Scientist: The target is deoxyxylulose-5-phosphate synthase from Streptomyces, possibly just one domain: MPPVRFHDPGLICHDFAGSVLVRCPRCDRIAHHERRAPAGPRVICRSCGLCRSPDSRSWPGLWLETRTRHGELWAYNLAHLDLIRRFVAADLRERDPWYEDGRKMTAVGRLPAWIKSAKNRAEVLRAIDRMRASVIAG

The starting nanobody, numbered sequentially, is: QVQLQESGGGLVQPGGSLRLSCAASGTSSLKYDAGWYRQAPGKERELVASIDGGRTTNYAESVEGRFTISRDNVKNTLYLQMNSLKPEDTAMYYCRDEFDDSWGQGTQVTVSS

The two are predicted to dock like this:
């Protein structure tokens, strides 16, 4: 079988911040924090009907967040989580030359060492897959 | 609109300590991805410390072991504890909310005998 390759597309975490999966502050089910909604940022929960501007005093927690014995694994949304999964699953992780000048810390480049470690690959992939399943089930 | 207000800067002798605070108001909370940057005269603005949505922290090599970033999610406040300060830490320090890409106006830290 040929090795699975990952080429870092150069995306940063902010590139995923437009639509964030969050825990609804009212009902604690899955909701969306939409930064670019037409009337300004909104937290929208289809389960309980919440639709309100985010407020610094009651800011929603991330839906995609899980604690492991090494630390917390998190993502803004499924696209972000899928990028992390592709990085973790790959046998070969390649970088463009612009990586070497240190100007940009990409979404995968900033991951803590325990997520990057091949020794933890199976554990991290299981955690990622549980997180993905929680969105589908919700 | 986002409002980030830094405080806690000042003049301190080498070896001293300062604690910087950054309070968020309005539509920002500093809850997801946030950091402290600094800019010394004639130099580029550089990342000093960051804390992300999973509470993973990162530090510039020049400050590791001396500075500690932390966050109070109830108060929507980001902190930078600066210990063992050196003259080369002299700079304007800025708070940034990486999630909404907003900056504070900065607080001056001067380390001088």

Colleague: All structures and outcomes here are computed predictions, untested by experiment.

Scientist: The first variant puts G to E at position 54, in CDR2, where glycine only grazes the target's E72 and W74. What happens?

Colleague: The predicted effect is negative, so the starting design remains the incumbent. E54 makes a backbone hydrogen bond with the target's E65, but the binder's R55 loses its salt bridge to E72. A side chain here may disturb the loop.

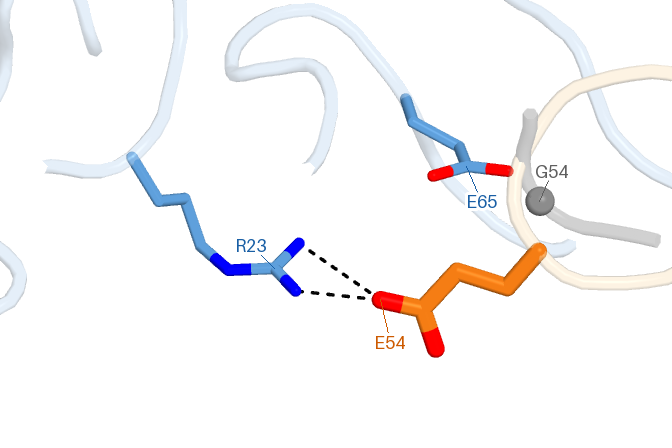
G to E at position 54 near target R23 and E65, with the old binder overlaid on the new pose (old side chain gray, new orange, target residues blue). In every panel, a dashed line is a polar contact in that particular model; a bond that most other predictions lack is treated as absent in the text.

Scientist: And K to E at position 31, in CDR1? The lysine rests against the target's W59.

Colleague: That has a positive predicted effect and gives a new incumbent. Glutamate still leans on W59, while the binder's D100 gains a salt bridge to the target's R35. The charge reversal may suit this arginine-rich target, though E31 forms no salt bridge itself.

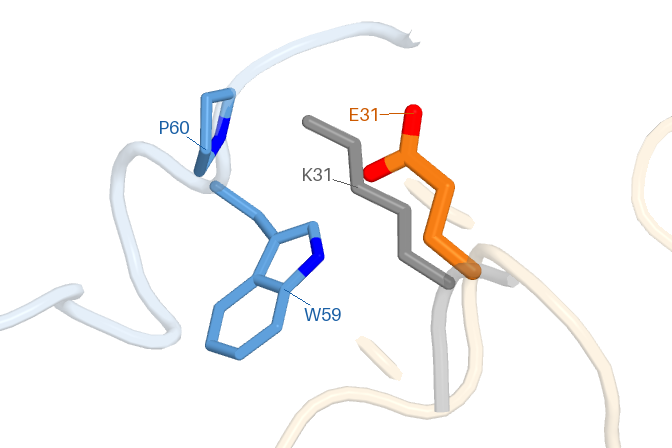
K to E at position 31, with target W59 and P60.

Scientist: In CDR3, D101 lies against the target's H14. What about D to N at position 101?

Colleague: The prediction is negative. Asparagine keeps that contact, and the binder's R55 pairs with the target's E65. The contacts don't explain the decline.

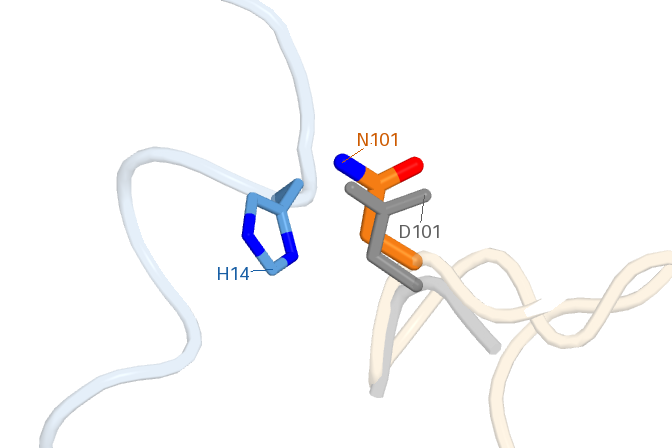
D to N at position 101, with target H14.

Scientist: G53, in CDR2, hardly reaches the target's E72 and W74. How does G to I at position 53 fare?

Colleague: Its predicted effect is positive, and the incumbent takes it on. Isoleucine nestles against the target's L62 and W74, probably covering a hydrophobic patch that glycine leaves open.

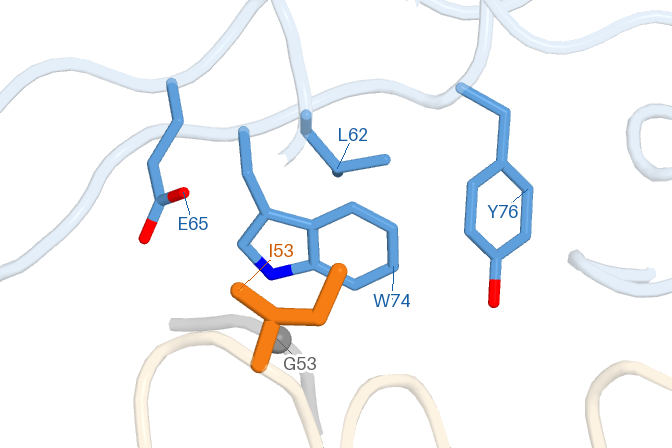
G to I at position 53, with target L62, E65, W74 and Y76.

Scientist: Next door, glycine still skims the target's E72 and W74. What does G to N at position 54 do?

Colleague: The predicted effect is strongly negative. Asparagine reaches E72, but the binder's E98 loses its backbone hydrogen bond with the target's H14. Even a neutral side chain seems to unsettle distant contacts.

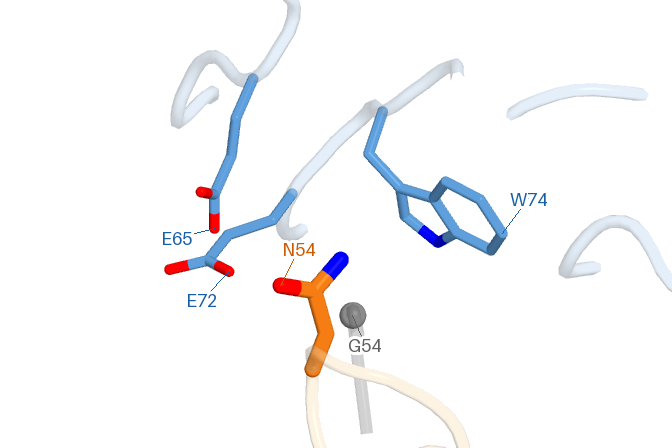
G to N at position 54, with target E65, E72 and W74.

Scientist: Y32, in CDR1, touches the target's W59, L62 and Y76 and hydrogen-bonds to the P60 backbone. Suppose we take Y to H at position 32?

Colleague: That comes out negative. Histidine contacts and hydrogen-bonds to W59 but gives up the other partners, and the binder's S29, N76 and F99 also lose contacts. The smaller ring probably cannot span this site.

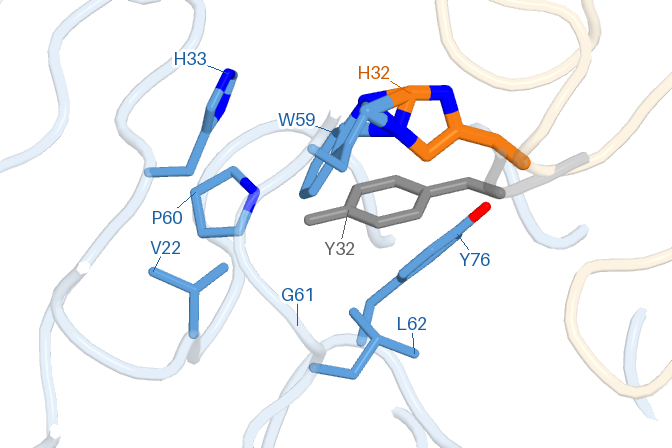
Y to H at position 32, with target residues including W59, P60, L62 and Y76.

Scientist: What about F to D at position 99? This CDR3 phenylalanine sits among the target's A17, V20, H33, R35, W59 and Y76, with a backbone hydrogen bond to H14.

Colleague: A large negative effect is predicted, with no reliable binding arrangement. A short, charged side chain is presumably a poor filler for this largely hydrophobic pocket.

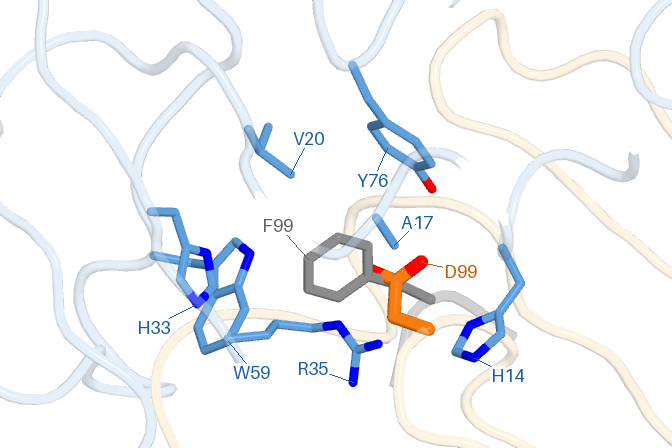
F to D at position 99, overlaid on the earlier pose, with target H14, A17, V20, H33, R35, W59 and Y76.

Scientist: N58, in CDR2, has no consistent partner on the target. And N to Y at position 58?

Colleague: Here the predicted effect is positive, making this variant the incumbent. Tyrosine meets the target's M105, likely widening the interface, since aromatic rings pack well against methionine.

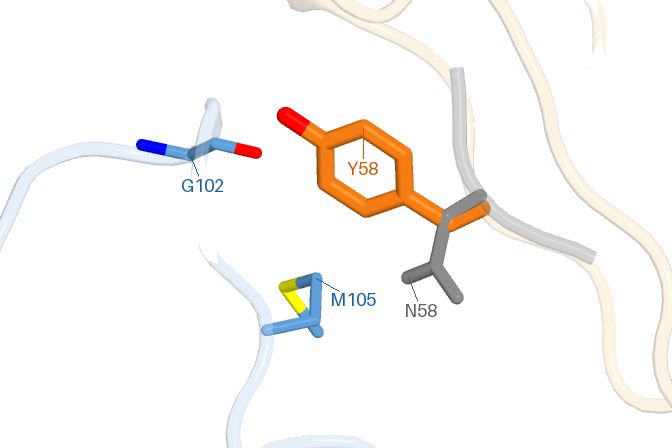
N to Y at position 58, with target G102 and M105.

Scientist: D33, in CDR1, forms a salt bridge with the target's R110. What follows from D to T at position 33?

Colleague: The prediction is sharply negative. Threonine only brushes the target's W74, Y76 and R110. The binder's E98 takes over pairing with R110, and Y32 hydrogen-bonds to the target's W59, but these apparently cannot replace a well-placed aspartate.

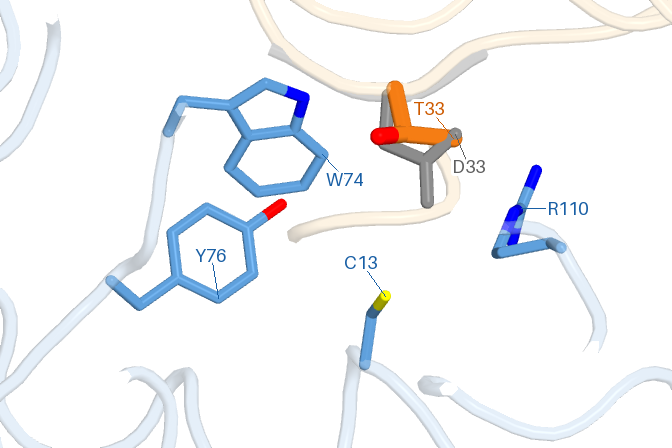
D to T at position 33, with target C13, W74, Y76 and R110.

Scientist: I53 sits against the target's L62 and W74. How about I to V at position 53?

Colleague: The predicted effect is about neutral, and isoleucine stays. Valine touches both residues too, so a smaller branched hydrophobe seems sufficient.

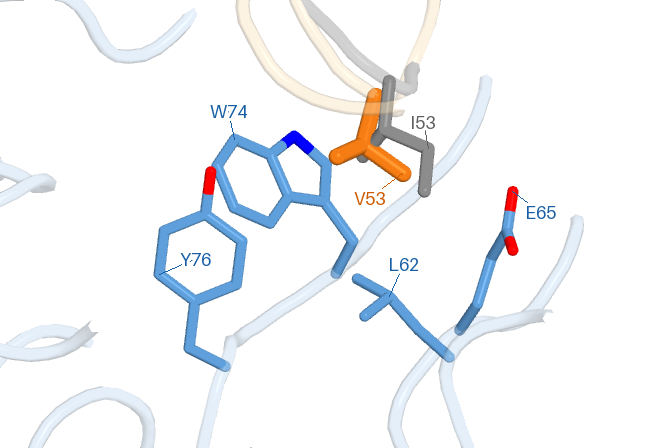
I to V at position 53, with target L62, E65, W74 and Y76.

Scientist: Then F to M at position 99, where the ring occupies the pocket beside the target's V20, W59 and Y76?

Colleague: Strongly negative in the prediction, with no dependable placement of the binder. Taken with aspartate, this suggests the pocket needs a rigid aromatic shape as well as hydrophobicity.

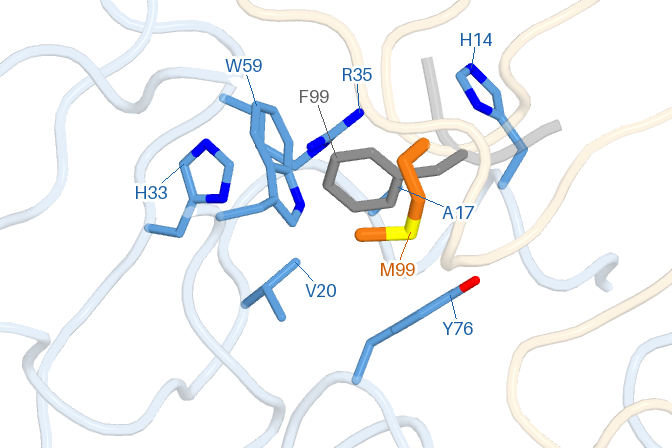
F to M at position 99, overlaid on the earlier pose, with target H14, A17, V20, H33, R35, W59 and Y76.

Scientist: And G to M at position 54, where glycine has only glancing contact with the target's E72 and W74?

Colleague: The predicted effect is large and negative. Methionine contacts both, but the binder's Y32 leaves the target's L62 and Y76, and G26 loses its backbone bond to the target's S56. The added bulk may displace CDR1.

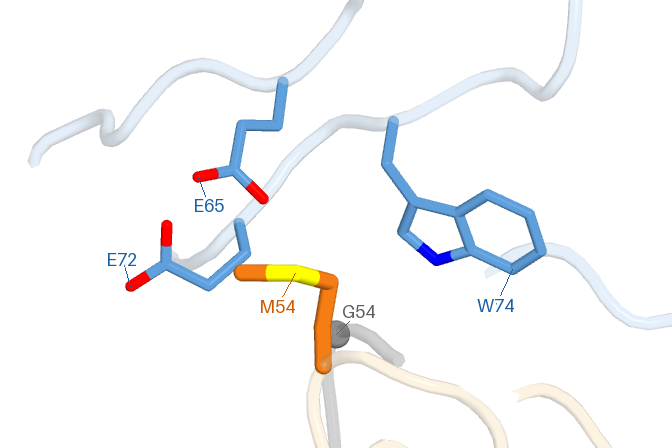
G to M at position 54, with target E65, E72 and W74.

Scientist: That glycine lies close to the target's acidic E72. What of G to R at position 54?

Colleague: This is strongly negative too, and no trustworthy complex emerges. Acidic, neutral polar, hydrophobic and basic replacements all do worse, so the loop probably needs glycine's small size or backbone freedom.

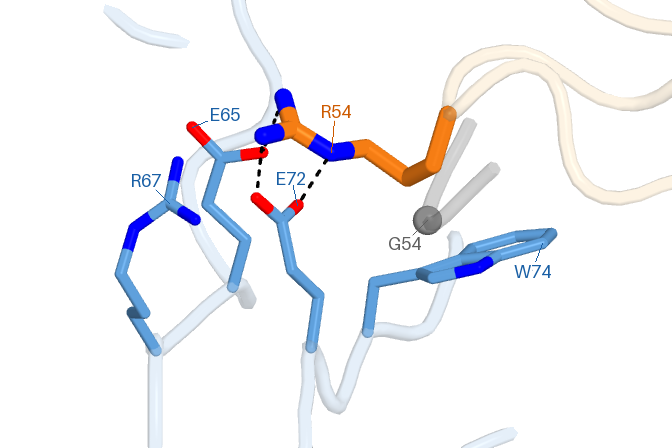
G to R at position 54, with target E65, R67, E72 and W74.

Scientist: D52, in CDR2, lies against the target's W74. What does D to V at position 52 bring?

Colleague: A markedly negative predicted effect. Valine still touches W74, but the binder shifts. CDR2 gains contacts with the target's E65 and E72, while the binder's T56, Y58 and G26 lose theirs with P112, M105 and S56, respectively. Aspartate may help hold the loop in register.

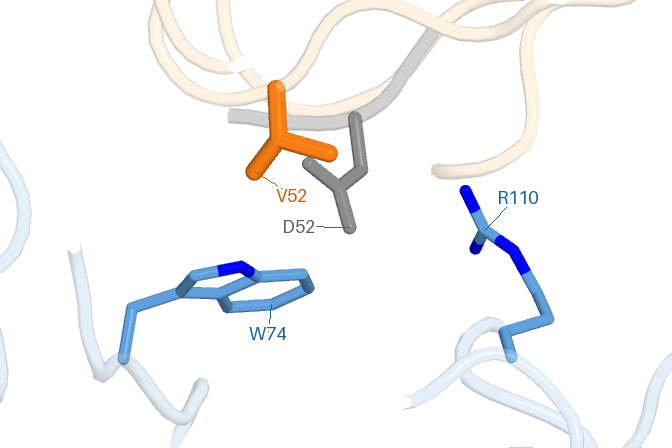
D to V at position 52, with target W74 and R110.

Scientist: What about D to N at position 101 on the present incumbent, with aspartate still against the target's H14?

Colleague: This time the predicted effect is essentially neutral, and aspartate stays. Asparagine keeps the contact and adds a hydrogen bond to H14. The substitution helps in neither background, and the contacts don't explain why the outcomes differ.

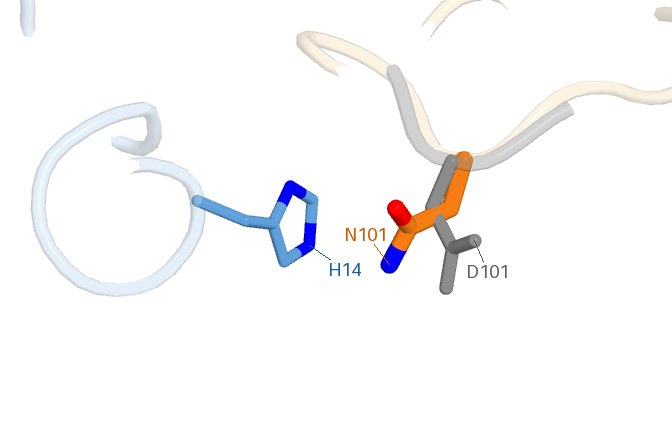
D to N at position 101, with target H14.

Scientist: Which design is best overall?

Colleague: The one carrying K to E at position 31, G to I at position 53 and N to Y at position 58. It is predicted to be far better than the start, with a confidently modelled interface: QVQLQESGGGLVQPGGSLRLSCAASGTSSLEYDAGWYRQAPGKERELVASIDIGRTTYYAESVEGRFTISRDNVKNTLYLQMNSLKPEDTAMYYCRDEFDDSWGQGTQVTVSS

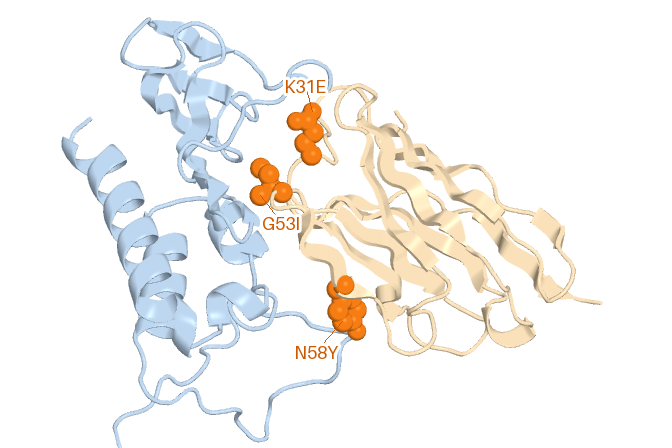
The whole final complex, with the target pale blue, the binder pale orange and side chains that differ from the start as orange spheres.

Scientist: So what does this target want from a binder?

Colleague: The predictions favor an aromatic core, with the binder's F99 in the pocket lined by the target's V20, W59 and Y76, and Y32 spanning W59, L62 and Y76. Around it, they favor a branched hydrophobe at 53 against L62 and W74, tyrosine at 58 against M105, aspartate at 33 paired with R110, and glutamate over lysine at 31.

They argue against replacing G54, shrinking Y32, removing the ring at 99 or the charge at 33, and putting valine at 52. Asparagine at 101 offers no predicted gain. New contacts seem to help only when the established ones largely stay in place.